The binder covered a broad surface on its target, the Methanohalobium protein Metev_0561 of the UPF0179 family. In the middle lay the edge of a strand and an exposed tryptophan, flanked on one side by loops bearing acidic residues and on the other by a hydrophobic patch. The binder was a helical miniprotein of 69 residues. Every structure and every effect on binding described here was predicted by computation, not measured.

Target sequence: MVNNESTKVTLVGCRLAKEGQEFIYWGESPDCSGCKIKGTCNNLEAGRKYRVEKIRNGTVHGCYLHDQGVMVVEVSRTPVVATIESKKAVPGAKINFEPIKCSEINCEFYGYCYPKGLKSGDKCTIVNVMDDVDECLRGKSLKKVELSL

Starting binder sequence: DKELEKYFLFLERLKKEYGFSDENIKEMKKIVIYYYKKGKVKDYQDILIALARNKKIYRAMEKNGMPIN

At the start, the binder's first helix leaned against the target's Ile105 and Tyr110, and its third helix covered the target's Trp26. Its fourth helix ran along the target loop from Tyr64 to Asp67, while its C-terminal tail paired with the target's backbone at Ile24 and Trp26. All substitutions were in the binder, and each variant was built from, and compared with, the best design so far.

The first variant combined D43E, E62D and N69Y and was a much poorer predicted binder. It could not be placed reliably on the target. The binder's Asp43 had made no steady contact, but its Glu62 had formed a salt bridge with the target's Arg15, and its Asn69 had hydrogen-bonded to the target's His66 and the backbone of Leu11 and Gly13. A shorter acid may have fallen short of Arg15, or tyrosine may have crowded the tail's site.

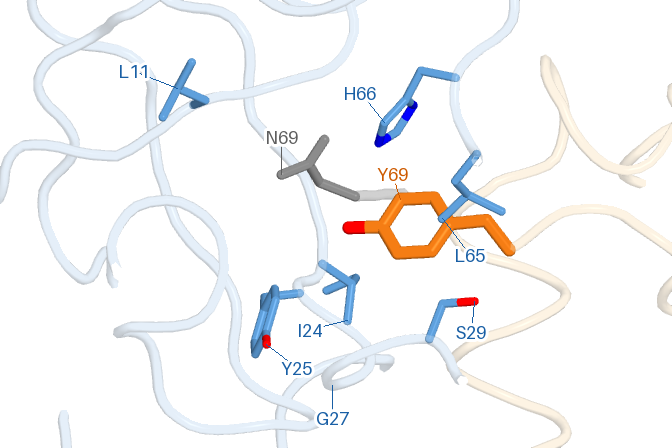
N69Y, with the variant laid onto the earlier design's pose, near the target's Leu11, Tyr25 and His66; the old side chain is gray, the new one orange and the target's residues blue. These views use one predicted model apiece and draw its polar contacts as dashes; the text follows the consensus of the predictions, so the two can differ.

E17D with K55E also gave a far poorer predicted binder, again without a dependable pose. Glu17, in the first helix, had only grazed the target's Lys116. Lys55, in the fourth, had rested against the target's Asp31 and hydrogen-bonded to the backbone of Tyr64. Glutamate cannot donate that bond and would face a like charge, making K55E the likelier cause.

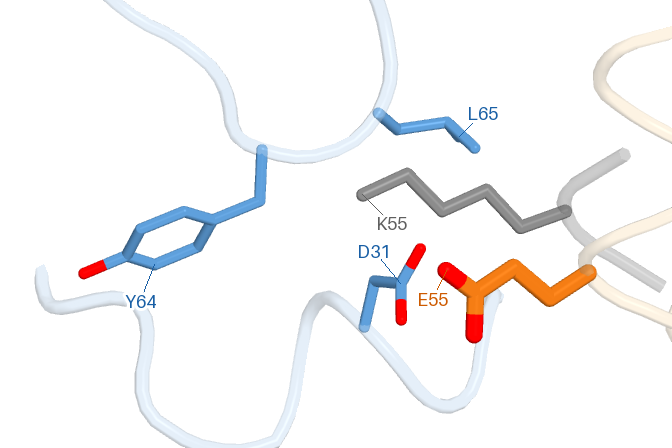
K55E beside the target's Asp31, Tyr64 and Leu65.

With K55H, E62W and K63D, the design became a poorer predicted binder, and its position was uncertain. These substitutions removed the charged groups that had met the target's Asp31, Arg15 and Asp67, respectively. K63D also put an acid where lysine had formed a salt bridge with an acid, so a worse match of charges was a plausible explanation.

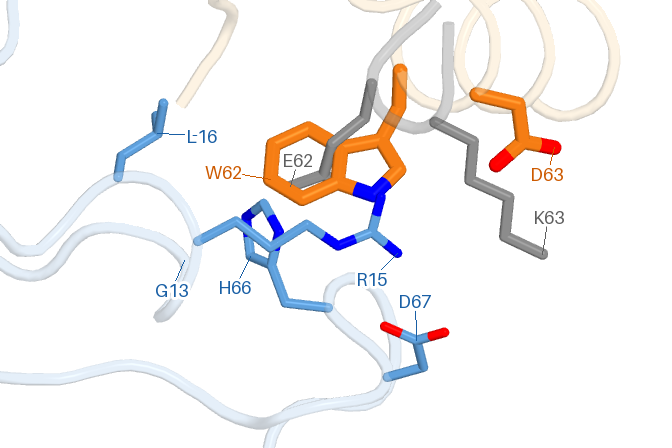
E62W and K63D near the target's Arg15, His66 and Asp67.

A poorer predicted binder came from R59Y and E62L. The binder's Arg59 had hydrogen-bonded to the backbone of the target's Tyr64 and Leu65, whereas tyrosine merely brushed that loop. Leu62 lay against the target's His66 but offered neither glutamate's hydrogen bond to it nor the salt bridge to Arg15. New contacts elsewhere, including a salt bridge from Lys55 to the target's Asp31, apparently did not compensate.

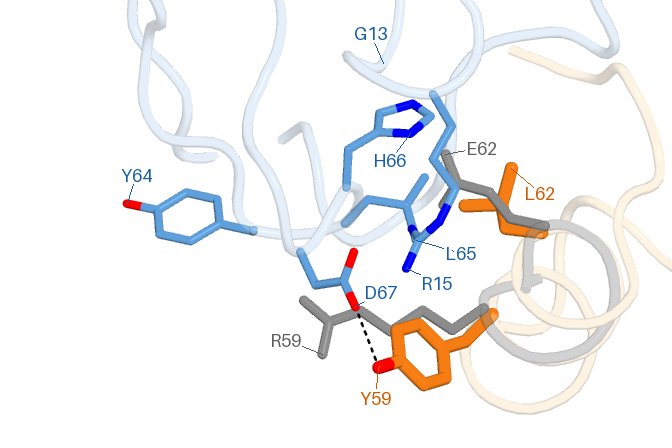
R59Y and E62L along the target's Tyr64 to Asp67, with Arg15 nearby.

Q45K and I49V, both in the third helix, made a predicted binder about equal to the starting design, which was retained. Gln45 had touched the target's Trp26 and hydrogen-bonded to the backbone of Gly117 and Leu118; lysine bonded to the backbone of Pro115 instead. Valine still reached Trp26, as isoleucine had, suggesting some latitude in this part of the helix.

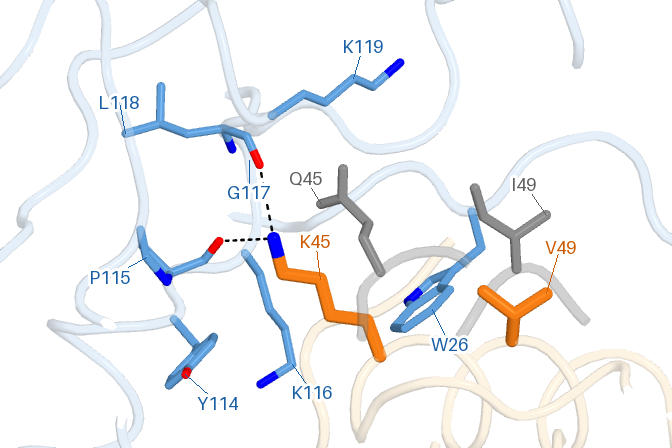
Q45K and I49V near the target's Trp26 and Pro115 to Lys119.

The variant carrying R13Q and N69F was a poorer predicted binder. Arg13, in the first helix, had hydrogen-bonded to the backbone of the target's Ile105 and Cys107, but glutamine kept only the contact with Tyr110. Phe69 preserved the tail's backbone pairing and touched the target's Val12, Phe23, Tyr25 and Cys41, yet could make no side-chain hydrogen bonds. At both sites, nonpolar contact may have been an inadequate substitute for polar bonds.

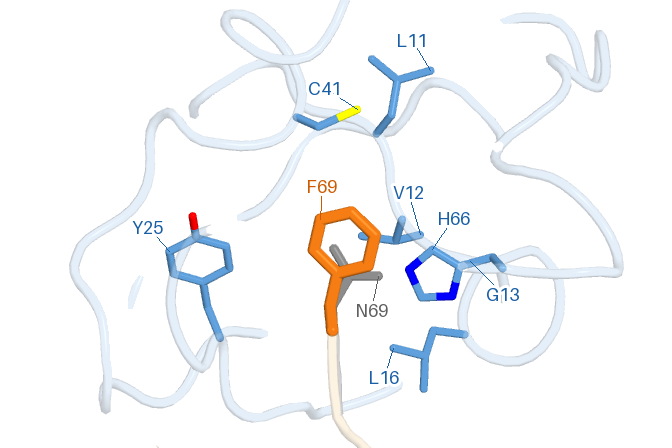
N69F among the target's Leu11, Val12, Gly13, Tyr25, Cys41 and His66.

Together, K55L, R59E and I68Y produced a much poorer predicted binder with no trustworthy placement. The binder lost the side chains that had bonded to the backbone of the target's Tyr64 and Leu65, and gained an acid near the target's Asp67. In the tail, a larger ring replaced the isoleucine that had touched the target's Trp26. Any of these could have contributed.

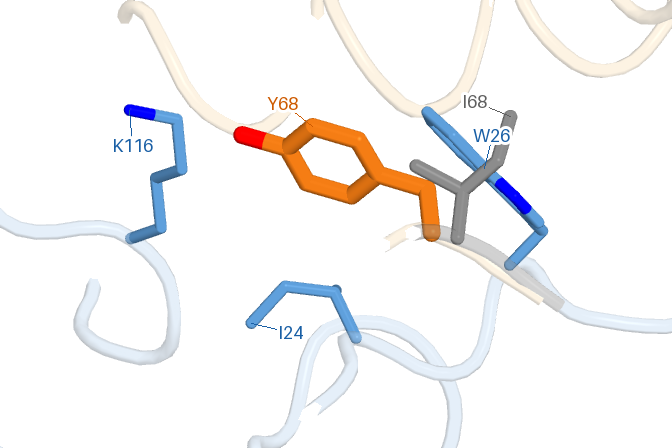
I68Y near the target's Ile24, Trp26 and Lys116.

Y44F with N69Q was neither a better nor a poorer predicted binder to any clear degree, and was not carried forward. Phe44, in the third helix, kept tyrosine's contact with the target's Tyr114 and also touched Tyr110. Gln69 retained asparagine's hydrogen bonds while exchanging contact with the target's Leu16 for Tyr25. The site evidently had room for a longer amide.

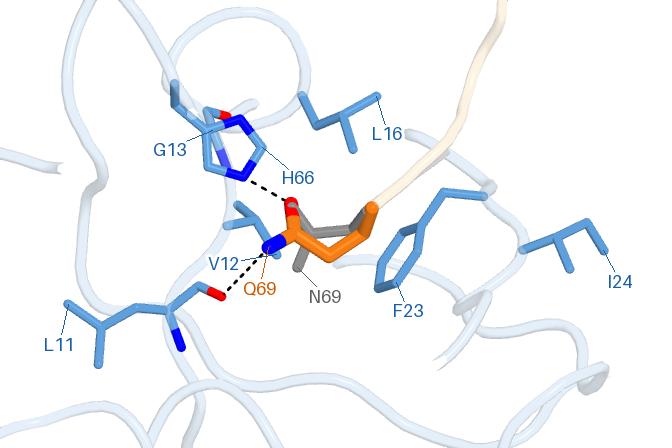
N69Q among the target's Leu11, Gly13, Leu16, Phe23 and His66.

L9K and P67V left the design a poorer predicted binder. Lys9 still touched the target's Ile105, and Val67 kept proline's contact with the target's Phe23 and its backbone bond to Ile24, so the contacts did not explain the result. Possibly a charged side chain suited the hydrophobic patch less well, or the tail missed proline's rigidity.

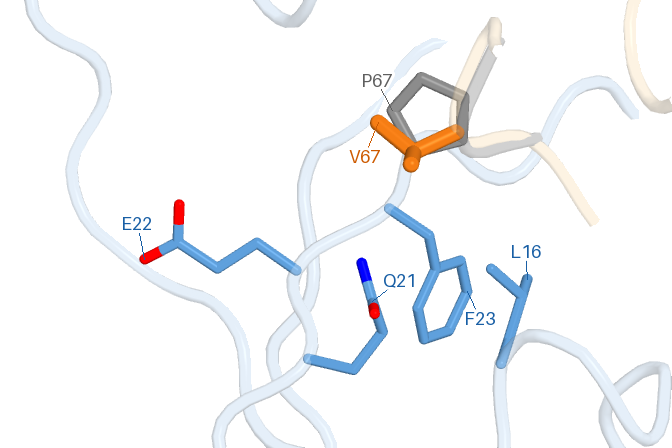
P67V beside the target's Leu16, Gln21, Glu22 and Phe23.

The combination of Q45N, R53K and P67V was likewise a poorer predicted binder. The shorter Asn45 left the target's Trp26, Gly117 and Leu118, bonding to the backbone of Gly47 and touching Lys119 instead. Lys53 only skimmed the target's Pro30, against which arginine had rested. Val67 again preserved proline's contacts; its presence in both this variant and the previous one cast suspicion on it without isolating its effect.

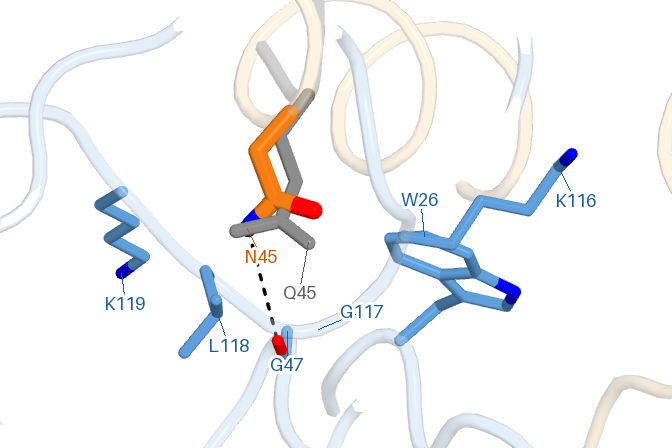
Q45N near the target's Trp26, Gly47, Gly117, Leu118 and Lys119.

Pairing R59M with I68Y yielded a poorer predicted binder whose pose was unresolved. Methionine is long and flexible like arginine, but cannot donate hydrogen bonds to the backbone of the target's Tyr64 and Leu65. That loss may have mattered even without an introduced acid, although tyrosine could also have fitted badly beside the target's Trp26.

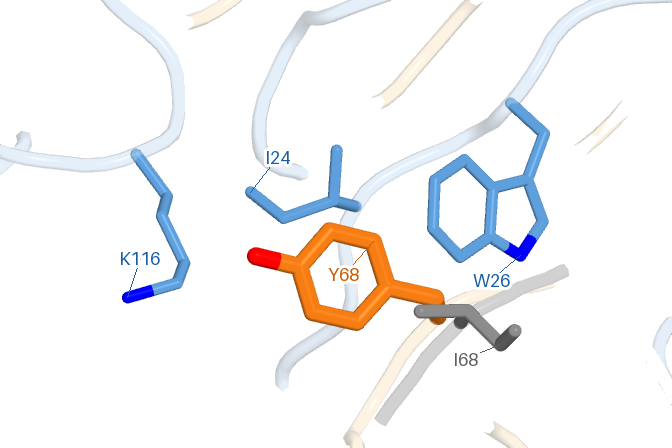
I68Y beside the target's Trp26, with Ile24 and Lys116 nearby.

R13M, K55E and I68N resulted in a far poorer predicted binder that found no convincing position. Methionine removed the donor to the backbone of the target's Ile105 and Cys107, glutamate again replaced the lysine facing Asp31, and asparagine put a polar group where isoleucine had covered Trp26. With separate regions disturbed at once, the blame could not be apportioned.

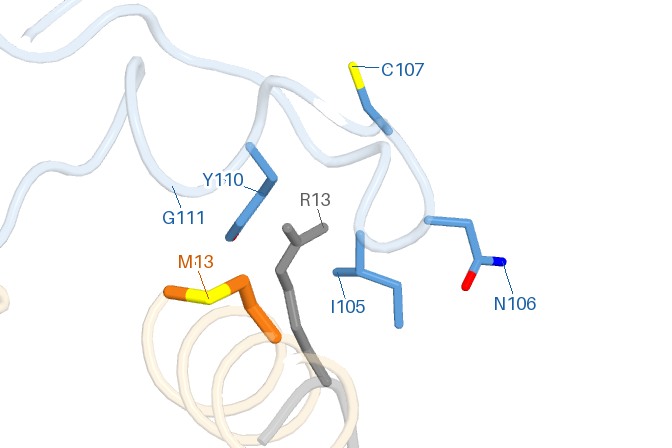
R13M near the target's Ile105, Asn106, Cys107 and Tyr110.

A much poorer predicted binder also followed from R13I, Y18F and E62G, and its placement was doubtful. Tyr18, in the first helix, had hardly reached the target's Lys116, so the other substitutions were stronger suspects. Isoleucine could not reproduce Arg13's hydrogen bonds. Glycine removed the side chain that had engaged the target's Arg15 and His66, and it also tends to destabilize helices.

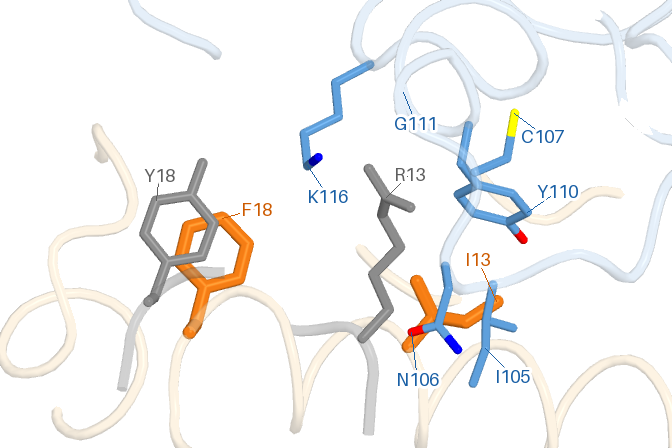
R13I and Y18F with the target's Ile105, Cys107, Tyr110 and Lys116.

With F10I and N69Y, the design was a poorer predicted binder and lacked a reliable pose. Phe10 had lain against the target's Tyr110, a contact that a β-branched isoleucine might make less comfortably. Tyrosine again displaced the tail's amide, and its hydroxyl, at the far end of a ring, was unlikely to recreate the bonds to the target's Leu11 and Gly13.

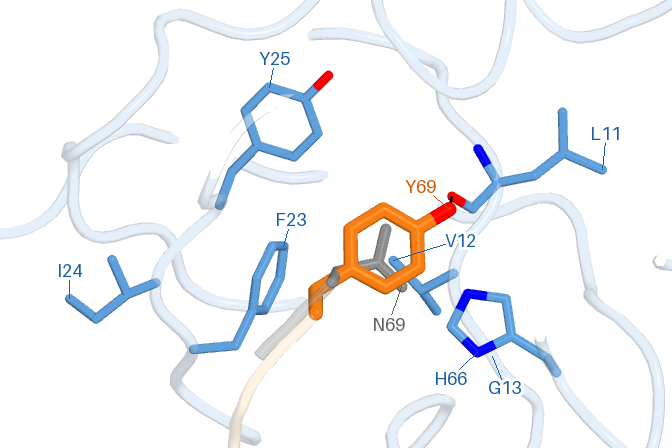
N69Y among the target's Leu11, Val12, Gly13, Phe23, Tyr25 and His66.

The chemically conservative pair R59K and E62Q made a poorer predicted binder. Lys59 bonded to the backbone of the target's Tyr64 but not Leu65, and the binder's Lys55 lost its own bond to Tyr64. Gln62 kept the hydrogen bond to the target's His66 but gave up the salt bridge to Arg15. This suggested that arginine's forked donor group, glutamate's charge, or both were important.

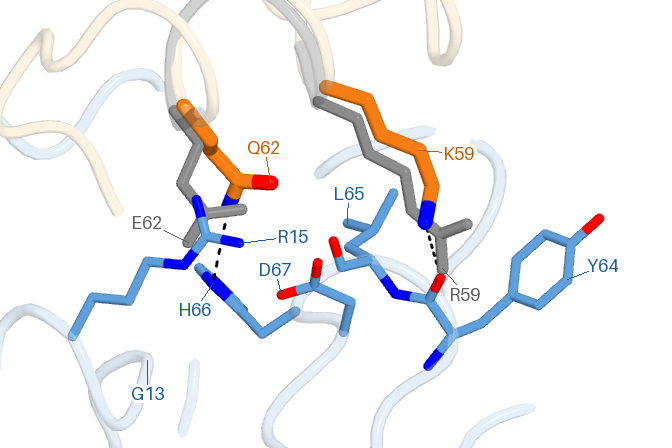
R59K and E62Q near the target's Arg15, Tyr64, Leu65 and His66.

Combining R13K, K55E and R59E gave a far poorer predicted binder, with no credible arrangement on the target. Lysine kept the charge at position 13, though it may not have bridged the backbone of the target's Ile105 and Cys107 as arginine had. The larger problem was probably the fourth helix, where acids replaced the basic residues facing the target's Asp31 and Asp67.

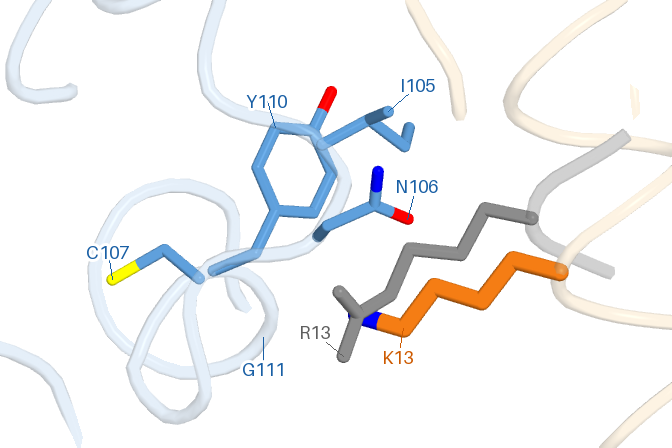
R13K beside the target's Ile105, Asn106, Cys107 and Tyr110.

Q45D with N69Q was a better predicted binder and became the best design so far. Gln69 again kept the tail's hydrogen bonds and reached the target's Tyr25. Asp45 still touched the target's Trp26 but gave up glutamine's backbone bonds. The binder's Arg53 gained a hydrogen bond to the backbone of Trp26, while its Ala52 lost contact with that residue. N69Q had brought no clear gain alongside Y44F, so the benefit may have depended on Q45D, perhaps through a small shift of the third helix; neither was tested alone.

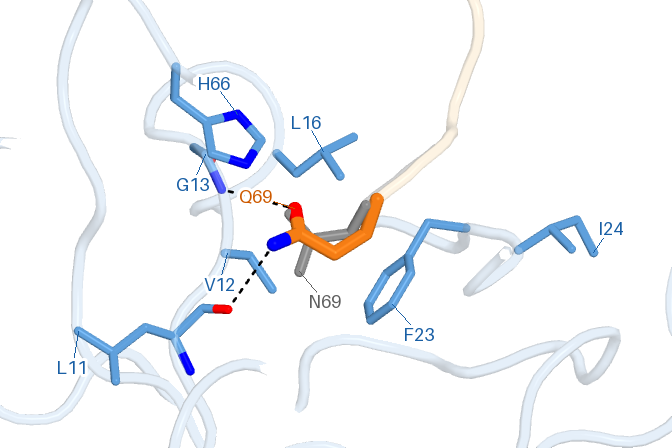
N69Q with the target's Leu11, Val12, Gly13, Phe23, Ile24 and His66.

Adding F10L, Y44F and K63R to that design produced a better predicted binder, and all were carried forward. In the preceding design, Phe10 had touched the target's Ile105 and Tyr110; leucine kept both contacts, and the binder's Lys6 now reached Ile105 too. Phe44 made no steady contact, whereas tyrosine had met the target's Tyr110 and Tyr114. Lys63 had by then only grazed the target's Asp67, but arginine formed a salt bridge with it, despite lying near the target's Arg15. That bridge or a closer fit of the first helix could have explained the gain.

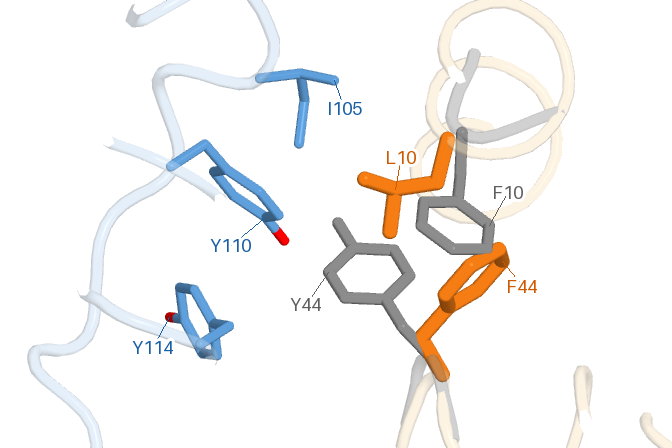
F10L and Y44F near the target's Ile105, Tyr110 and Tyr114.

L10F and Q69N, which restored the starting residues at those positions, made a much poorer predicted binder and were discarded. Phe10 touched the target's Tyr110 but not Ile105, and the binder's Lys6 also lost Ile105. Asn69 kept the hydrogen bonds but touched the target's Leu16 in place of Tyr25. These modest changes did not fully explain so large a drop, but it implied that Leu10, Gln69 or both mattered in this background.

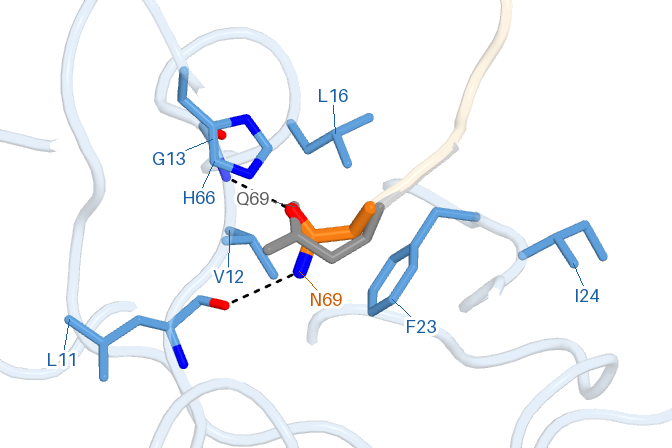
Q69N among the target's Leu11, Gly13, Leu16, Phe23 and His66.

The best design overall carried F10L, Y44F, Q45D, K63R and N69Q. It was a much better predicted binder than the starting design, and its interface was modelled with confidence.

Final binder sequence: DKELEKYFLLLERLKKEYGFSDENIKEMKKIVIYYYKKGKVKDFDDILIALARNKKIYRAMERNGMPIQ

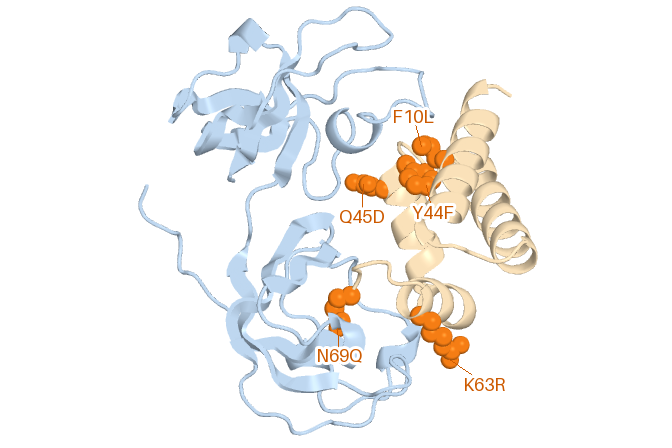
The whole final complex, with the target in pale blue, the binder in pale orange and the side chains that differ from the start as orange spheres.

The predictions favored a binder that supplied hydrogen bonds to the target's exposed backbone: Arg13 to Ile105 and Cys107, Lys55 to Tyr64, and Arg59 to Tyr64 and Leu65. They also favored matched charges along the fourth helix, with the binder's Glu62 facing the target's Arg15 and its Arg63 facing the target's Asp67. In the tail, Pro67 and Gln69 paired with the target's strand edge, and an amide at position 69 bonded to the target's Leu11, Gly13 and His66.

Hydrophobic side chains completed the favored interface. The binder's Leu9 and Leu10 covered the target's Ile105, while its Leu48, Ile49 and Ile68 surrounded the target's Trp26, joined by Asp45 and Arg53. Positions 44 and 45 appeared more adaptable. The predictions argued against acids at binder positions 55, 59 and 63, aromatic rings at 68 and 69, and the loss of Arg13, Glu62 or Pro67. Since every variant combined substitutions, these preferences were inferred from recurring patterns rather than established one residue at a time.